Substitutions in a nanobody against a DUF4286 family protein

The target was a DUF4286 family protein from Bradymonadales: MLYTVYIKIDTARCNDWETWMQEVHIPDVLDTGCFAHATLARNPDADTDTRRAYRVVYRALSDEAFDTYQKEHAPQLQKEHTERYEGAFEAWRDVLPVIDGY

The starting nanobody, numbered sequentially along its chain, was: QVQLVESGGGLVQAGGSLRLSCAASGSISSFSAMGWYRQAPGKERELVAAIAIRRGNTYYADSVKGRFTISRDNAKNTVYLQMNSLKPEDTAVYYCAAFDTDREDFYWGQGTQVTVSS

Backbone model:
């Protein structure tokens, strides 16, 4: 599973958000043990005048590990993000099955 | 090149124990996780246990929690799977895997057979 979170964050908050993501939130997601890796990237084609766009791409260890994350960890971790940045962001997600890497 | 070499598989009676080892060699600096997957005949490969290289946090499948323990020797780039209270249902080929962040995919070992007789 590739789990991608697409985020747009208010330009006034984006530097604080990047730091918090790198130092706290992404590490907390990885600490669940459900993912092999995470990549935080800019998505500049999706920027607006008021918001900066990003992607976080997580590689799940398996479909079962991803299900464990969604059931046992995701509600609390998403709540922490929402409480910190309420009103300042929008997010959506997709989940893609992996065929192969090269 | 990267090589993952498994050892420790074999035949054991139900209730017994085995310890699997996986030694990683080659260009391994980009590994973020190592772990064990298994495949029984006619079944899909499934994750058994994994350990993060930097953080040390672990994951276990529900079917093995409390019976299997993954650990890592950082100095030797080796991961271990201690398998206790083995059941016939644990019979499978066990594969070592390592996630390489440069490739964004796993390297796989050749597999080692574990057979648990009743």

All structures and binding changes described here were predicted by computation, and none was measured.

The first candidate carried D105→H in CDR3. The aspartate had formed a salt bridge with target R59, touched target G101 and hydrogen-bonded to its backbone, while lying near the like charge of target D100. Compared with the starting design, which served as the template, the candidate showed a large loss of predicted affinity. It could not be placed reliably on the target. A mostly neutral histidine probably gave up the charge pairing without supplying another.

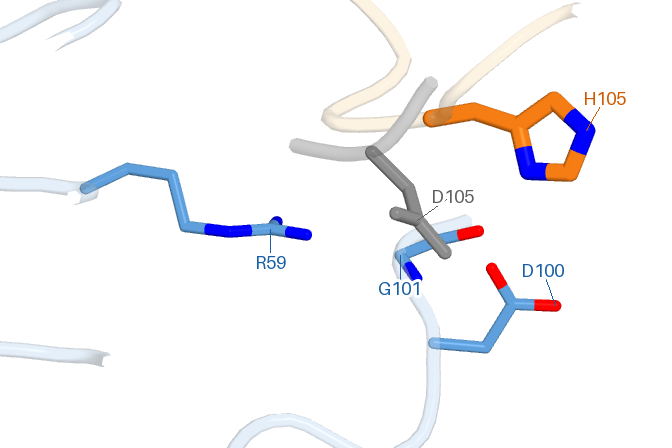
Binder D105→H with target R59, D100 and G101, showing the old side chain in gray, the new one in orange and target residues in blue. Only one of the repeated predictions is pictured each time, with dashes for its possible hydrogen bonds; some don't hold up in repeat predictions, and the text doesn't count them.

F99→L changed a CDR3 phenylalanine that had rested against target A36, H37 and R59. What it produced in the model was much weaker binding. No dependable complex emerged, but leucine is also hydrophobic, which suggested that this patch needed the breadth of a flat ring.

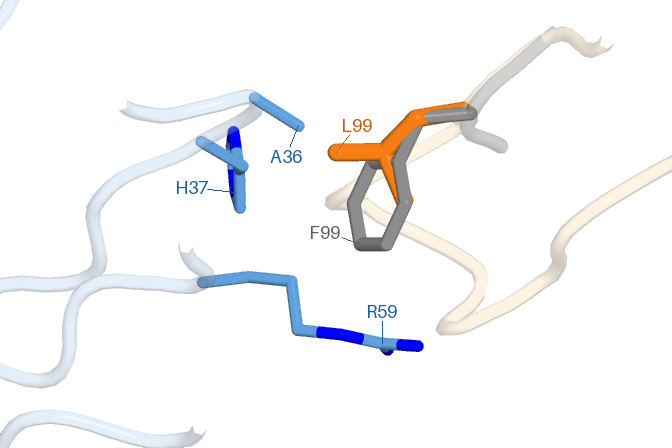
Binder F99→L, laid onto the template's pose, with target A36, H37 and R59.

T101→D put an acid in CDR3 where threonine had touched target H37. The variant was predicted to be far less able to bind. Its contacts could not be assigned, though the cost of stripping water from a carboxylate at a packing site was a plausible cause.

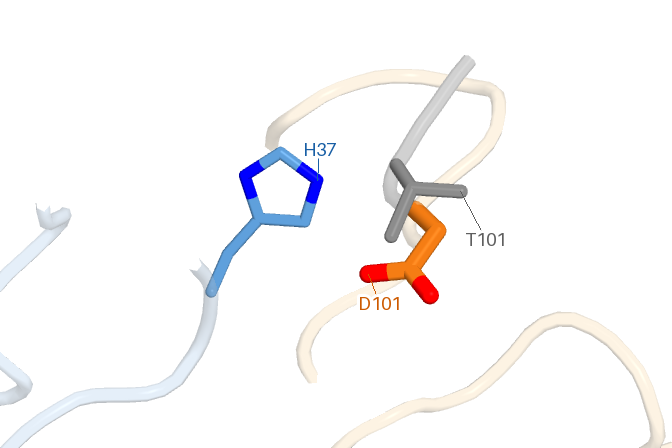
Binder T101→D beside target H37.

R55→L replaced a CDR2 arginine that had lain against target P27 and formed a salt bridge with target D31. With leucine in place, computed binding fell sharply. The binder's placement became uncertain. Leucine might still have suited the proline, but it offered no charge to pair with the aspartate.

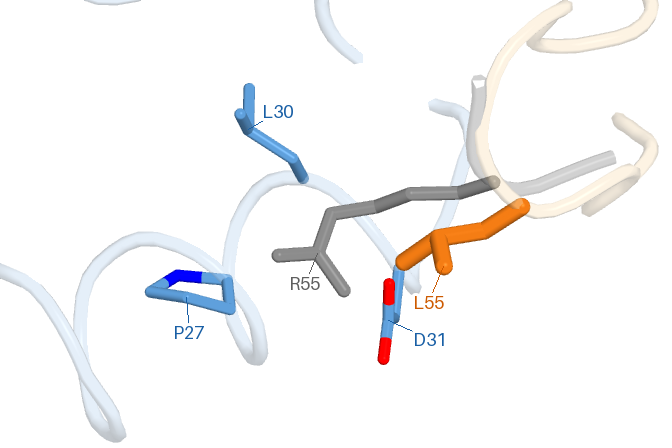
Binder R55→L with target P27, L30 and D31.

A33→V/R55→F enlarged a CDR1 alanine that had touched target A36 and removed the arginine facing target P27 and D31. Introducing the pair greatly decreased predicted affinity and left no trustworthy structure. Loss of the salt bridge could have been enough, so the effect of the valine remained unknown.

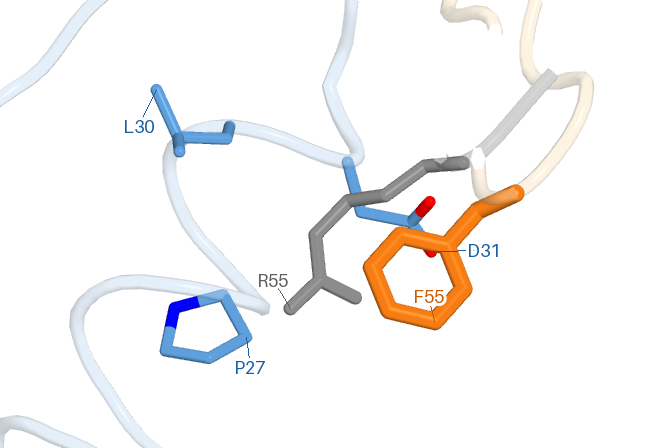
Binder R55→F with target P27, L30 and D31.

R103→D reversed the charge of a CDR3 residue that had only grazed target G101 and Y102. The modelled binder became a far looser partner, with no settled position on the target. The arginine's faint contacts did not explain so large a loss.

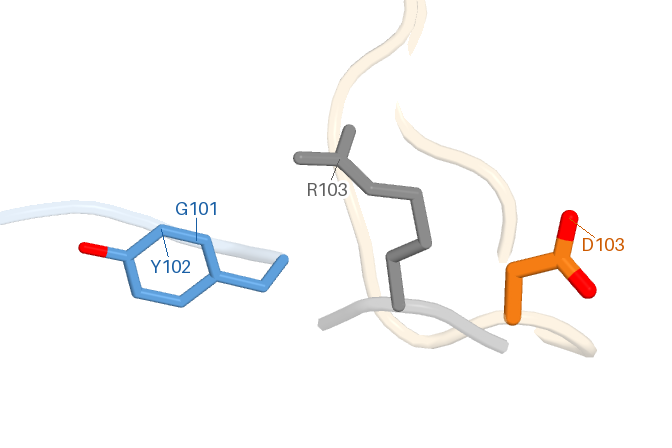
Binder R103→D with target G101 and Y102.

R103→S/D105→E shortened the side chain that had brushed target G101 and Y102 and lengthened the acid that had paired with target R59. Relative to the template, this candidate lost much of its computed affinity. Its interface could not be defined. Keeping a negative charge at binder position 105 was not sufficient in this pair, but either substitution could have done the damage.

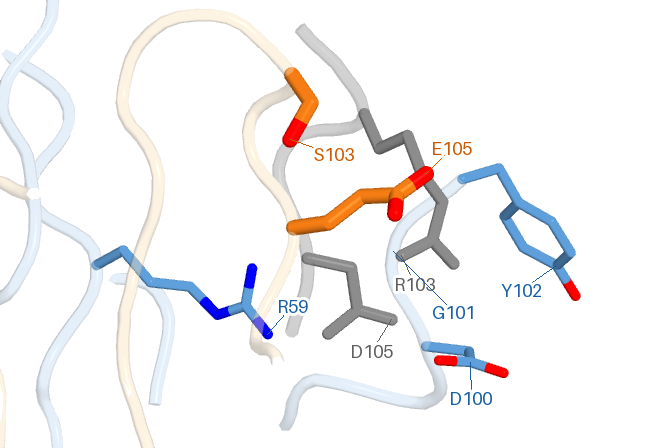
Binder R103→S/D105→E with target R59, D100, G101 and Y102.

D105→R reversed the charge of the CDR3 residue that had bridged to target R59 and contacted G101 while sitting close to target D100. The result was tighter predicted binding, and this candidate became the template. The arginine formed a salt bridge with target D100 and still lay against G101, although the bridge to R59 and the hydrogen bond to G101 were gone. Elsewhere, binder R103 gained a backbone-to-backbone hydrogen bond with target Y102, and binder D62 came near the like charge of target E72. Turning repulsion from D100 into attraction, together with the new backbone bond, probably outweighed the costs.

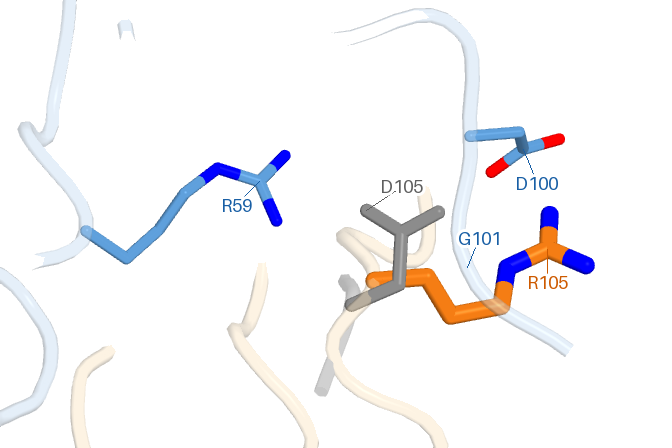
Binder D105→R with target R59, D100 and G101.

R54→S trimmed a CDR2 arginine that had made no lasting contact with the target. The variant was expected to bind about as well as the template, and the substitution was not carried forward. Serine made no steady contact either, so this side chain and its charge seemed to matter little.

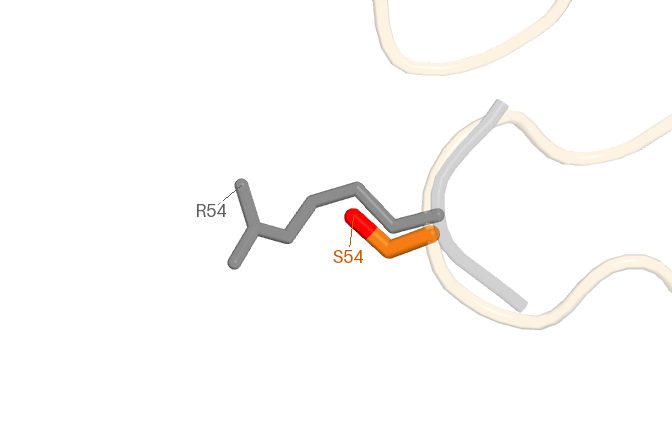
Binder R54→S, with no target residue close enough to be drawn.

S32→D/R55→K altered CDR1 and CDR2 together. The serine had hydrogen-bonded to the backbone of target A36. In the current template, the arginine had touched target P27 and L30, hydrogen-bonded to the P27 backbone and paired with D31. With both substitutions in place, modelled binding dropped steeply, and no reliable arrangement was found. Lysine kept the charge but may have lacked arginine's reach and hydrogen-bonding geometry, or the new aspartate may have been poorly tolerated beside the target backbone.

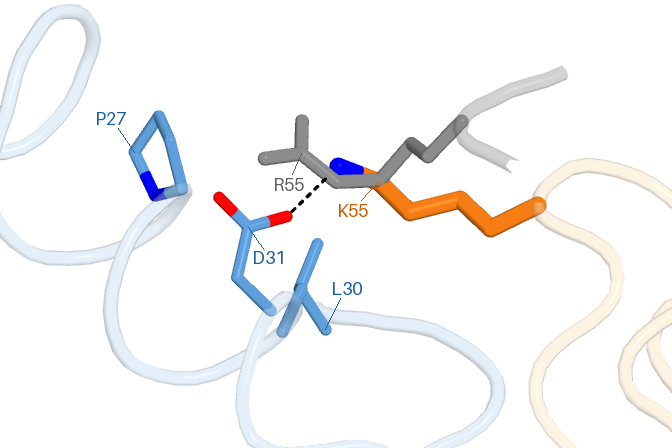
Binder R55→K with target P27, L30 and D31.

R105→F put an aromatic ring where the CDR3 arginine had paired with target D100 and touched G101. Introducing it decreased predicted affinity by a wide margin. The new contacts were unresolved, but an uncharged ring presumably had little to offer a site flanked by target R59 and D100.

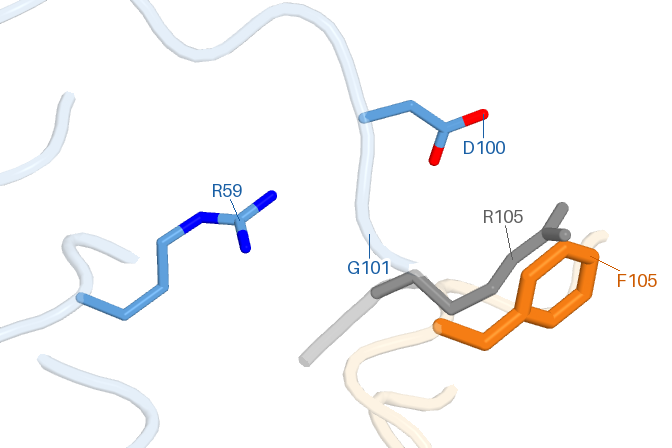
Binder R105→F, laid onto the template's pose, with target R59, D100 and G101.

F99→P exchanged the CDR3 ring that had covered target A36, H37 and R59 for proline. In the prediction, this made the binder a much looser partner, without a well-defined binding mode. As with leucine, the aromatic surface was lost, and proline may also have distorted the loop's backbone.

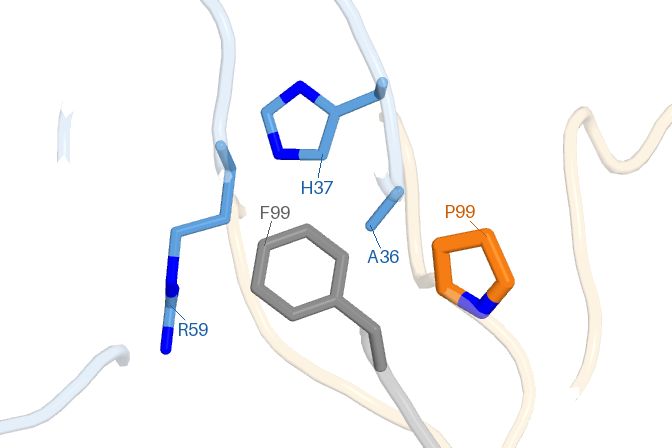
Binder F99→P with target A36, H37 and R59.

R55→G/T101→D removed the CDR2 side chain that had engaged target P27, L30 and D31, and replaced the CDR3 threonine next to target H37. Against the template, the candidate showed a large loss of computed affinity. It yielded no credible complex. T101→D had already been damaging alone, as had another replacement of R55, so both substitutions probably contributed.

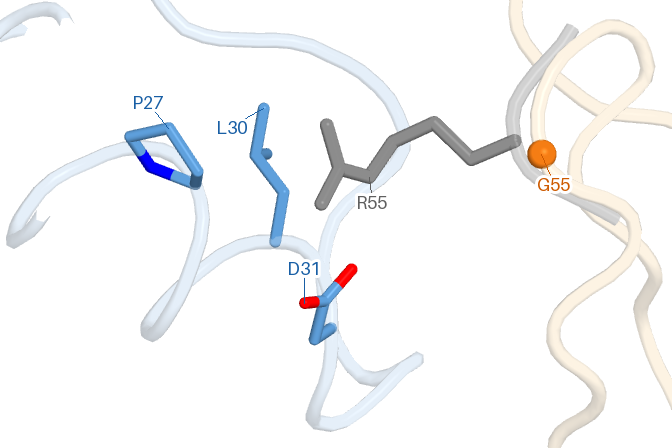
Binder R55→G, laid onto the template's pose, with target P27, L30 and D31.

R55→Y placed a large side chain with a hydroxyl where arginine had met target P27, L30 and D31. It produced far weaker predicted binding, and the tyrosine's contacts could not be established. Bulk and hydrogen-bonding ability apparently could not stand in for arginine's pairing with D31.

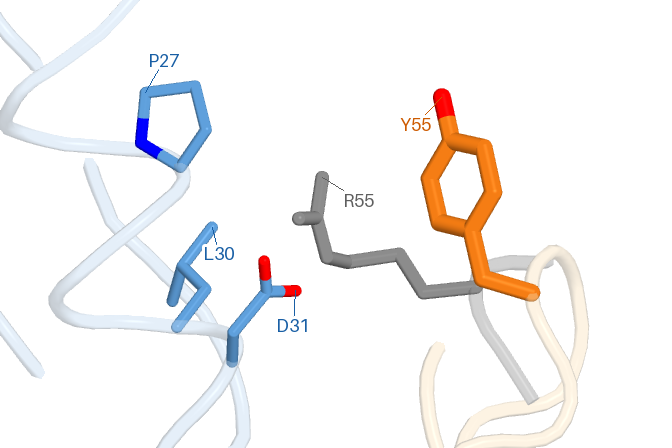
Binder R55→Y, laid onto the template's pose, with target P27, L30 and D31.

R105→I substituted a branched hydrophobic residue for the arginine that had reached target D100 and G101. The model left this binder much less able to bind and gave it no firm orientation. Like the phenylalanine result, this pointed to the missing salt bridge more than to side-chain shape.

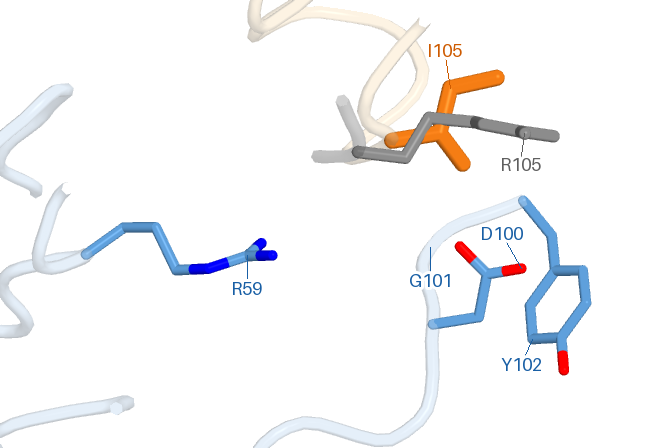
Binder R105→I, laid onto the template's pose, with target R59, D100, G101 and Y102.

R105→P/F106→D changed adjacent CDR3 residues. The arginine had paired with target D100, and the phenylalanine had nestled against target R59 and L61. With the pair in place, predicted binding fell heavily, and the bound structure was uncertain. The lost salt bridge, a constrained backbone and a charge beside target L61 were all possible causes that this candidate could not separate.

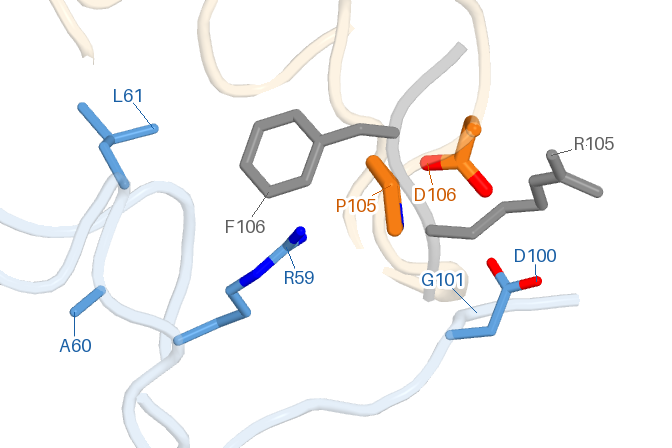
Binder R105→P/F106→D with target R59, A60, L61, D100 and G101.

F99→Y/T101→Y brought tyrosines into CDR3, where phenylalanine had contacted target A36, H37 and R59 and threonine had contacted H37. Introducing them increased predicted affinity, and both joined R105 in the template. Binder Y99 kept the ring's packing and added a hydrogen bond to target R59, while binder Y101 stayed against H37. The gain may have come from that bond, from a broader surface against the histidine, or from both, since neither substitution was tried alone.

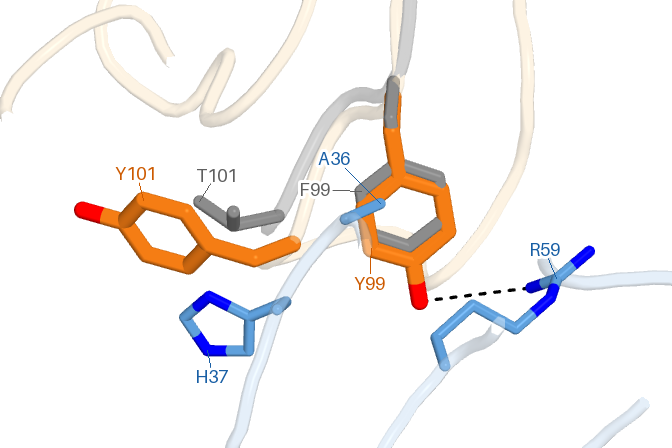
Binder F99→Y/T101→Y with target A36, H37 and R59.

N57→T changed a CDR2 asparagine that had hydrogen-bonded to the backbone of target L30 and touched D31. The binder was computed to be a tighter partner, and this candidate became the template. Threonine still touched target D31 and now hydrogen-bonded to it instead of L30. The less flexible side chain may have made a better-placed bond to the same acid that binder R55 engaged.

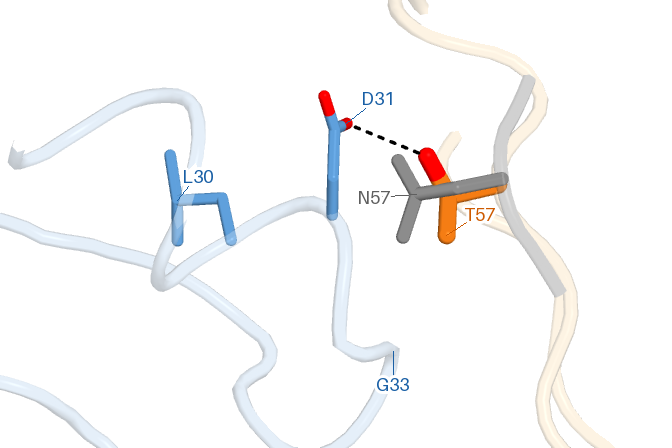
Binder N57→T with target L30, D31 and G33.

Y59→R/Y101→L replaced a CDR2 tyrosine that had lain across target G33, C34 and A65, and the CDR3 tyrosine against target H37. Compared with the template, the candidate showed a large loss of predicted affinity and was set aside. Binder R59 kept the tyrosine's partners and also touched and hydrogen-bonded to target T68, while binder L101 still met H37. Framework L47, however, lost its contact with target S62. These small shifts did not readily explain the size of the loss. The flat rings may have fitted better, but neither substitution could be singled out.

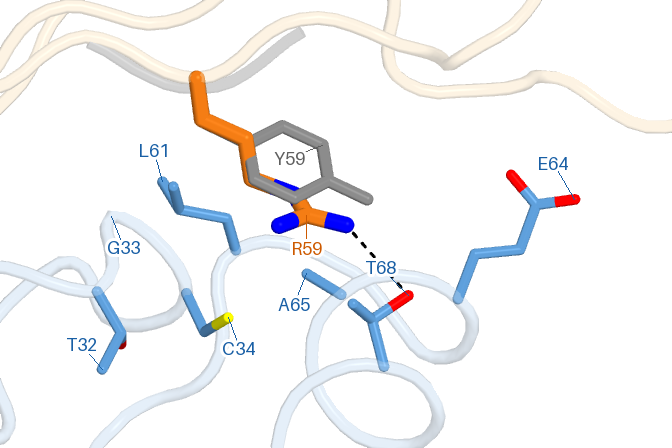
Binder Y59→R with nearby target residues, including G33, C34, A65 and T68.

The best design overall carried N57→T/F99→Y/T101→Y/D105→R. It was predicted to bind far better than the starting nanobody, and its interface was modelled with moderate confidence.

Its sequence was: QVQLVESGGGLVQAGGSLRLSCAASGSISSFSAMGWYRQAPGKERELVAAIAIRRGTTYYADSVKGRFTISRDNAKNTVYLQMNSLKPEDTAVYYCAAYDYDRERFYWGQGTQVTVSS

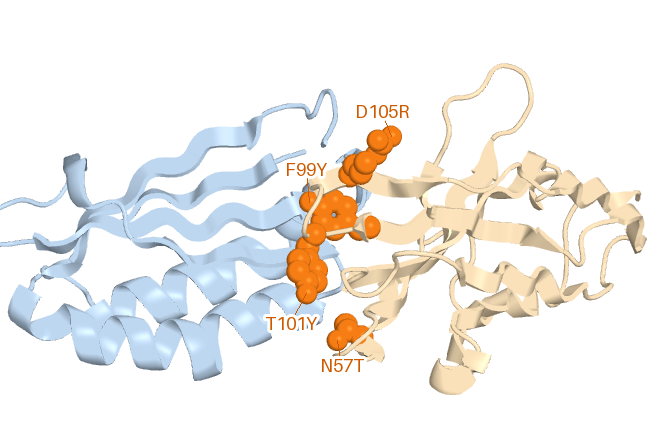
The whole final complex, with the target in pale blue, the binder in pale orange and the side chains that differ from the start as orange spheres.

In CDR3, the predictions favored arginine at position 105 to pair with target D100, and an aromatic ring at 99 over target A36, H37 and R59. The best combination tried was Y99, hydrogen-bonded to target R59, together with Y101 against target H37. Binder F106 covered target R59 and L61, while the backbones of binder R103 and E104 bonded to target Y102 and R59, respectively.

In CDR2, they favored arginine at 55 and threonine at 57, both engaging target D31, with tyrosine retained at 59 across target G33, C34 and A65. Small CDR1 residues, S32 and A33, met target A36, and binder Y37, L47 and A50 gathered around target L61. Of these, only positions 55 and 57 were varied alone.

The predictions argued against uncharged residues at binder positions 55 and 105, non-aromatic residues at 99, and aspartate at 101 or 103. Replacing binder S32, A33, Y59 or F106 also fared poorly, as did lysine at 55 and glutamate at 105, but each was tried only alongside another substitution. Overall, the modelled target favored arginines facing its aspartates D31 and D100, with aromatic rings covering the strand surface around H37, R59 and L61.